# Tuning a minibinder against long-chain-fatty-acid–CoA ligase

The surface this minibinder covers on long-chain-fatty-acid–CoA ligase includes an exposed strand lined with aromatic and methionine side chains, with charged residues scattered around it. The 68-residue binder meets it mainly with its first strand, an acidic loop and a helix. Nothing here comes from measurement: all structures and outcomes are predicted.

Target sequence: MDSRVVNPETLEEVGVGEEGEIVSSGPQVMKGYWNRPEADEEAFFERDGRRFLRTGDIGMRDEEGYFFMVDRLKRMINVSGYNVWPAEVESALYGHPAIQEAAVISIPDERSGEAAKAMVVLEEEEKGKVSEEEIVEWAKGRMAAYKYPRSVEFIDELPKSGTGKILWRELQEREQEKIAEAK

Starting binder: QNLMFKLLDMRVKRVGNTYIYNLTATVRKIGEKTPQKVYVTVYIDEDDEDKDDDPLYRFYKNLQILFQ

A model of the two together, with the target as the first chain:
Amino acid sequence: MDSRVVNPETLEEVGVGEEGEIVSSGPQVMKGYWNRPEADEEAFFERDGRRFLRTGDIGMRDEEGYFFMVDRLKRMINVSGYNVWPAEVESALYGHPAIQEAAVISIPDERSGEAAKAMVVLEEEEKGKVSEEEIVEWAKGRMAAYKYPRSVEFIDELPKSGTGKILWRELQEREQEKIAEAK
Amino acid sequence: QNLMFKLLDMRVKRVGNTYIYNLTATVRKIGEKTPQKVYVTVYIDEDDEDKDDDPLYRFYKNLQILFQ
């Protein structure tokens, strides 16, 4: 089994410790008994005489070939051509003592195409003591210019599945509806 | 996240609206040297509230439960 980490846009292999899409090749290549030609074309690519399955999962590989999970390709935010991974930004935001929970979503931006927005639940004792702008400025000092959230919105709770998983797509859709209505 | 893994095998098939992934991997906690071999089956149903999950993300969540 040949598993690699590739740039999801170019499909070129990235180096050890660099983030990218986990792709996999071997005799286990899916034989769809329900064949979807369009889906198959998007799910596979050819490299070095092998057919690779795109997992849609973002990770990195160490020198021994072990994978570390980072995020999912579907969550990627493209900021002026840079890939921004919401889970990485969320992890950095948890460094702020006032943040109880955060979910990062994409918003449109005239200059960069997309930008990160953080939906933040504050610790109870911090409500009213910290502004959204203060969180943005705090993040600015800790992240690369293309990664930090351009805006923050405080909410009382994040939407969650029956298993407690944060429903980021629901937040994304709500934000898109708000932007459409504000026109 | 304290787990890392090496894929040894991944087989996938679709039955109706469900993708069934059978994964074999070695798993190790970061900072520990002894790997464990695991066999995990992941079901991703297009009708599930988690339909946007990808196979390795679901696999990794299962590992976190197993290695608590």

Each trial makes one or two replacements in the reference, meaning the best design so far.

## The first strand and the acidic loop

Trial 1 combines Met4Ile and Phe5Val. The binder's Met4 rests against target Tyr66 and Phe68, while Phe5 contacts target Phe67 and Met69 and shares a backbone hydrogen bond with Phe67. The variant is predicted to underperform the reference by a wide margin and is dropped. It has no reliable bound arrangement, perhaps because the shorter, β-branched side chains cannot cover this nonpolar surface, though either replacement could be responsible.

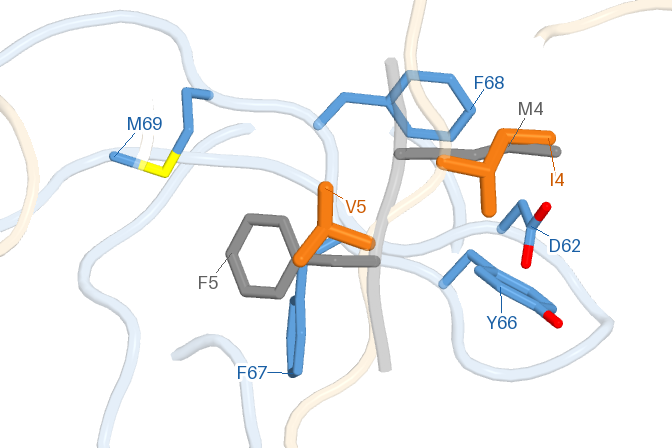
Met4Ile and Phe5Val are laid onto the earlier pose near target Tyr66, Phe67, Phe68 and Met69, with old side chains gray, new ones orange and target residues blue. Each close-up shows one of several predicted models, with close polar atoms joined by dashes; some don't hold up in repeat predictions, and the text doesn't count them.

Trial 2 makes Asp9Ile, at a binder position that only grazes target Met1 and Gln28. Taken on its own, it appears to disfavor predicted binding, so Asp9 stays. The variant cannot be placed with confidence, and the aspartate's faint contacts do not explain why.

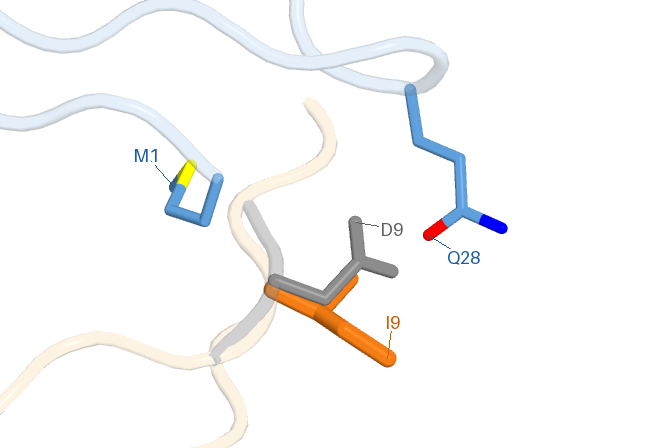
Asp9Ile is shown beside target Met1 and Gln28.

Trial 3 pairs Leu8Tyr with Asp54His. Binder Leu8 brushes target Met1, and Asp54, in the binder's loop, lies against target Gly56 and the similarly charged Asp57. With both replacements, the binder is expected to hold the target less firmly, and neither is kept. Its placement is too uncertain to reveal new contacts, and the two effects cannot be separated.

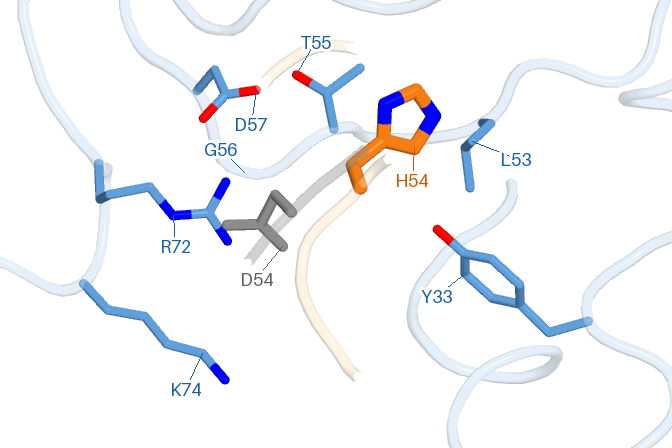
Asp54His is shown near target Gly56, Asp57, Arg72 and Lys74.

## The helix and the target's Lys165

Trial 4 tries Ile44Phe in the binder's third strand and Lys61Glu in its helix. Neither original residue touches the target consistently. Introduced together, they leave predicted affinity about the same, so the reference stands. Phe44 makes no lasting contact either, and Glu61 only just reaches target Lys165.

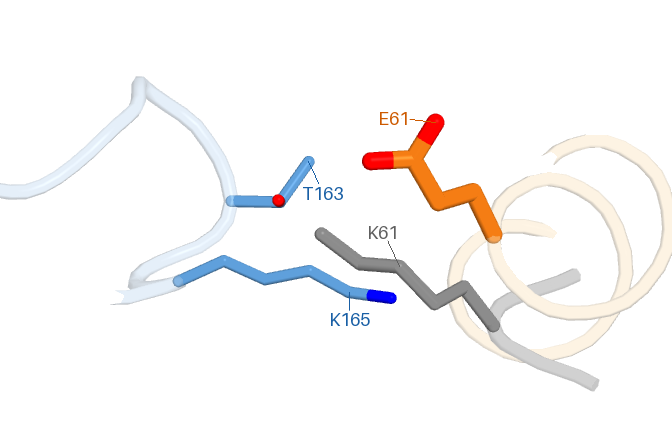
Lys61Glu is shown with target Thr163 and Lys165.

Trial 5 takes Lys61Glu alone, again replacing a lysine with no steady partner. If this replacement is applied, binding is predicted to go up, and the variant becomes the reference. Glu61 now forms a salt bridge with target Lys165, the likely source of the gain, although binder Arg58 also ends up near that positive charge. By comparison, Ile44Phe seems to mask the benefit in the previous trial.

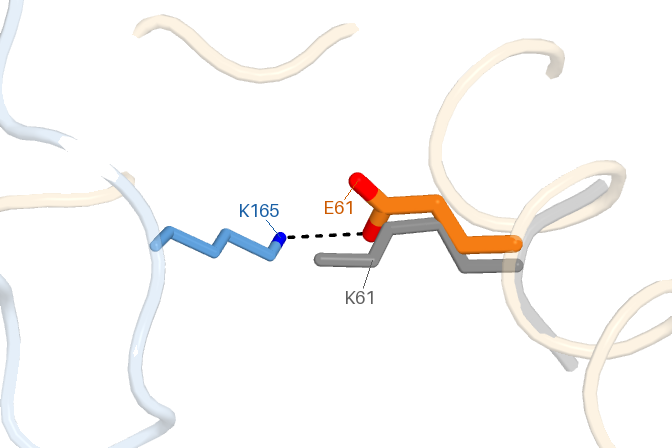
Lys61Glu is shown beside target Lys165.

Trial 6 reverses the charge of that salt-bridging residue with Glu61Arg. In the prediction, this binder underperforms the reference, so Glu61 remains. Arg61 still lies against target Lys165, but now two positive groups meet. Together with the original lysine, this suggests that the position prefers a negative charge.

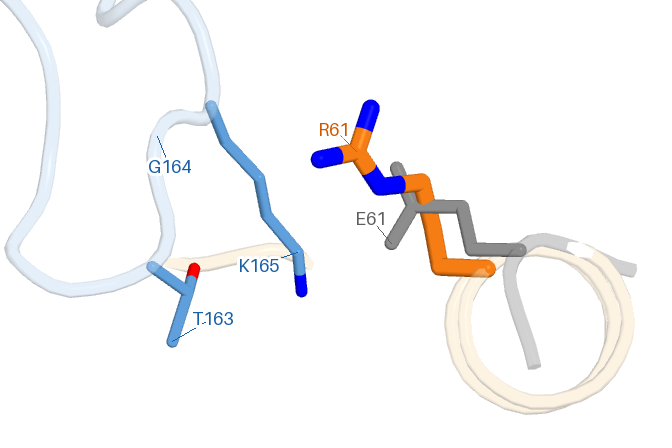
Glu61Arg is shown near target Thr163, Gly164 and Lys165.

Trial 7 makes Leu56Lys. This helix leucine nestles among target Ile22, Thr55, Asp57 and Met69, and its backbone hydrogen-bonds to Asp57. By itself, the replacement appears to strongly disfavor modelled binding, and it is discarded. The binder shifts, leaving Lys56 in faint contact with target Ala39 and pulling binder Phe5 off target Met69. The cost of burying a charge in a largely nonpolar site probably drives the move.

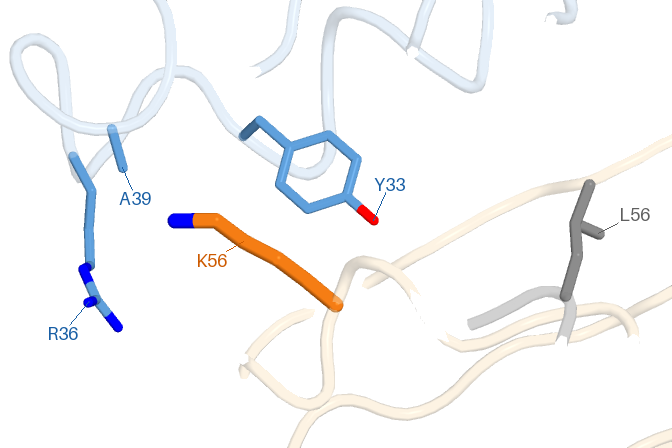
Leu56Lys is shown with the old binder laid onto the new pose, near target Tyr33, Arg36 and Ala39.

Trial 8, Arg58Gln, replaces the helix arginine that sits close to target Lys165. With glutamine here, the binder is predicted to grip less firmly, so Arg58 is retained. Gln58 hydrogen-bonds to Lys165, and the backbone of binder Asp52 gains a hydrogen bond to target Arg72. These contacts look favorable and do not account for the loss.

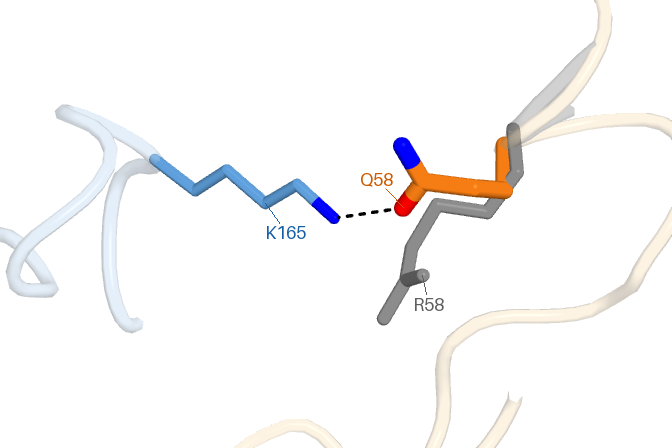
Arg58Gln is shown beside target Lys165.

## The first strand along the target's Met1 and Trp34

Trial 9 makes Val12Ile, where the binder's valine leans on target Trp34. Once introduced, it gives a computed affinity that is essentially conserved, and the reference is unchanged. Ile12 meets the same ring, so the extra carbon seems to add little.

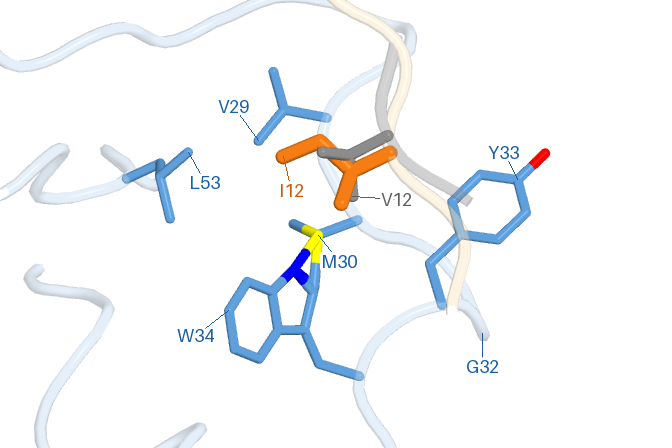
Val12Ile is shown near target Val29, Met30, Tyr33 and Trp34.

Trial 10 combines Met10Tyr and Glu61Gln. Binder Met10 contacts target Met1, and Glu61 holds the salt bridge to target Lys165. If both are applied, binding is expected to go down, so neither carries forward. Tyr10 spreads across target Met1, Val29 and Trp34, but Gln61 hardly reaches Lys165, and binder Leu56 and Tyr57 lose their backbone hydrogen bonds to target Asp57. The missing salt bridge is a plausible cause, although the tyrosine may contribute.

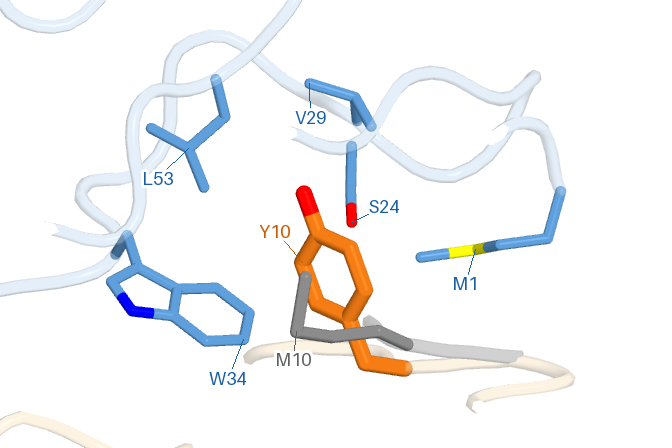
Met10Tyr is shown among target Met1, Ser24, Val29 and Trp34.

Trial 11 tests Leu8Ile, at the binder leucine that lightly touches target Met1. This variant is predicted to fall far short of the reference, and Leu8 stays. No dependable pose emerges. Moving the side chain's branch next to the backbone might disturb the strand's fit, but so slight a contact cannot explain so large an effect.

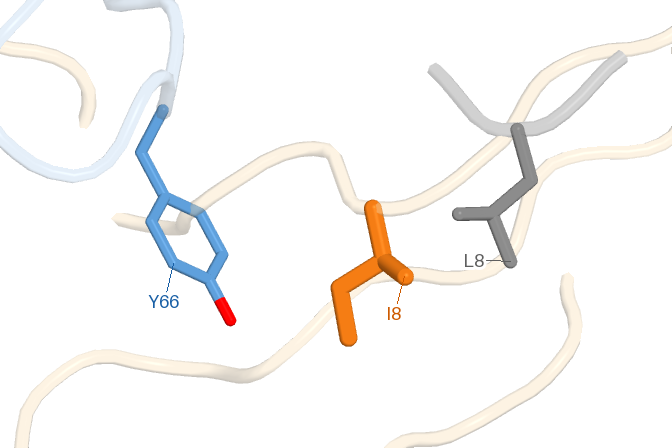
Leu8Ile is laid onto the earlier pose near target Tyr66.

Trial 12 returns to the binder valine against target Trp34 with Val12Ser. On its own, this appears to weaken predicted binding, and it is set aside. Ser12 loses the tryptophan and only skims target Gln28, Val29 and Met30. Since valine and isoleucine perform alike, the ring probably needs a nonpolar partner here.

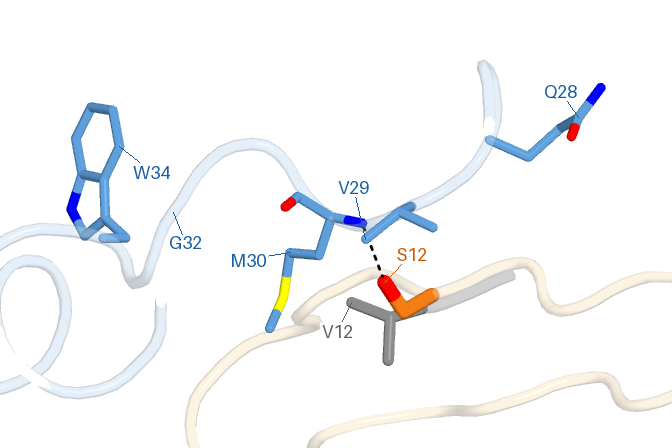
Val12Ser is shown near target Gln28, Val29, Met30 and Trp34.

## The helix and loop around the target's Asp57

Trial 13 makes Tyr57Trp in the helix. The tyrosine lies on target Met69, Asp71 and Arg72, with a backbone hydrogen bond to target Asp57. Introduced into the binder, tryptophan improves predicted affinity, and this design becomes the reference. Trp57 keeps those contacts and adds target Val70, while binder Asp54 gains a salt bridge to target Lys74. The larger ring likely covers the target strand more fully.

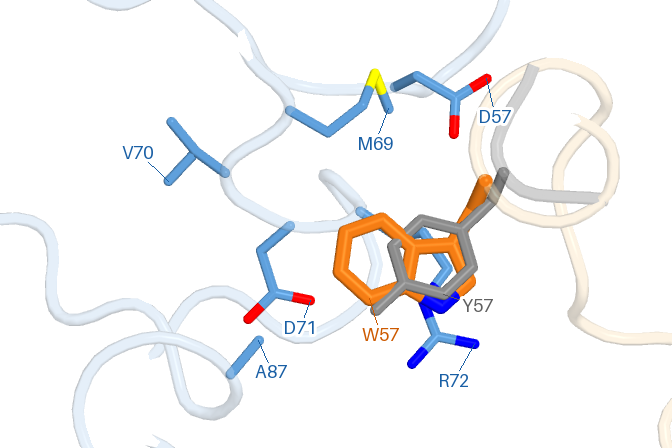
Tyr57Trp is shown with target Asp57, Met69, Val70, Asp71 and Arg72.

Trial 14 pairs Leu8Phe with Glu46Asp. Binder Leu8 grazes target Met1, and Glu46, in the loop, forms a salt bridge with target Arg36. If both are applied, predicted binding stays roughly flat, so the reference holds. Phe8 is just as marginal against Met1, and the shorter Asp46 loses steady contact with the target. That salt bridge may be dispensable, unless the two replacements offset each other.

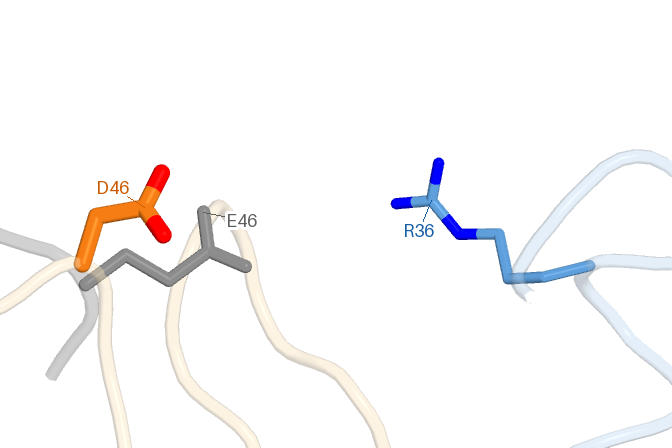
Glu46Asp is shown beside target Arg36.

Trial 15 combines Leu23Tyr and Asp54Thr. Leu23, in the binder's second strand, has no regular target contact. Binder Asp54 touches target Gly56 and Arg72 and pairs with Lys74, while sitting near the target's negative Asp57. With both replacements, the binder is predicted to hold on more firmly and becomes the reference. Tyr23 brushes target Trp34, Thr54 hydrogen-bonds to Asp57, and binder Arg14 no longer sits by the like-charged target Arg36. Trading repulsion for a hydrogen bond could explain the gain, but neither replacement is tested alone.

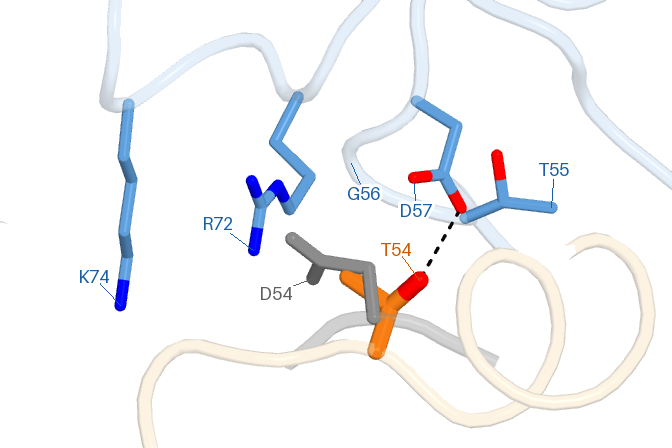
Asp54Thr is shown near target Gly56, Asp57, Arg72 and Lys74.

## The whole interface

The best design comes from trial 15 and carries Leu23Tyr, Asp54Thr, Tyr57Trp and Lys61Glu. It ranks far above the start in predicted binding, and its interface is modelled with confidence.

Final binder: QNLMFKLLDMRVKRVGNTYIYNYTATVRKIGEKTPQKVYVTVYIDEDDEDKDDTPLWRFYENLQILFQ

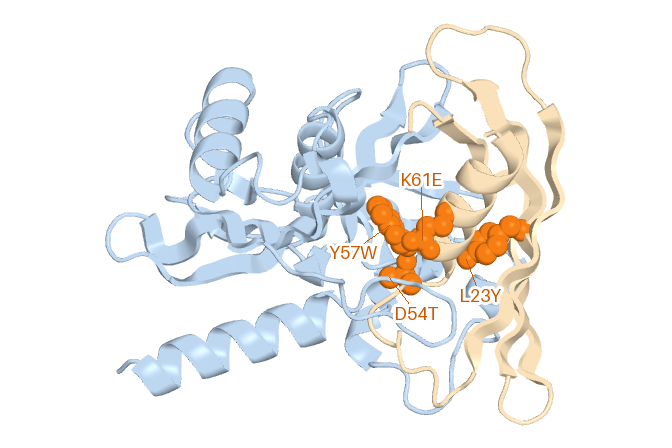
The final complex shows the target in pale blue and the binder in pale orange, with side chains that differ from the start as orange spheres.

On the binder's first strand, the predictions favor keeping Met4 and Phe5 together against the target stretch from Tyr66 to Met69, with valine or isoleucine at position 12 against target Trp34. In the helix, they favor leucine at 56 beside target Ile22 and Met69, tryptophan at 57 across the target strand, and glutamate at 61 facing target Lys165. In the loop, binder Asp52 and Asp53 pair with the target's lysines and arginines, while a neutral hydrogen-bonding threonine at 54 suits target Asp57, at least alongside binder Tyr23.

The predictions argue against lysine at binder position 56, a positive charge at 61 and serine at 12. They also favor caution at binder Leu8, Asp9 and Arg58, where replacements that look harmless from the contacts can still lower computed affinity.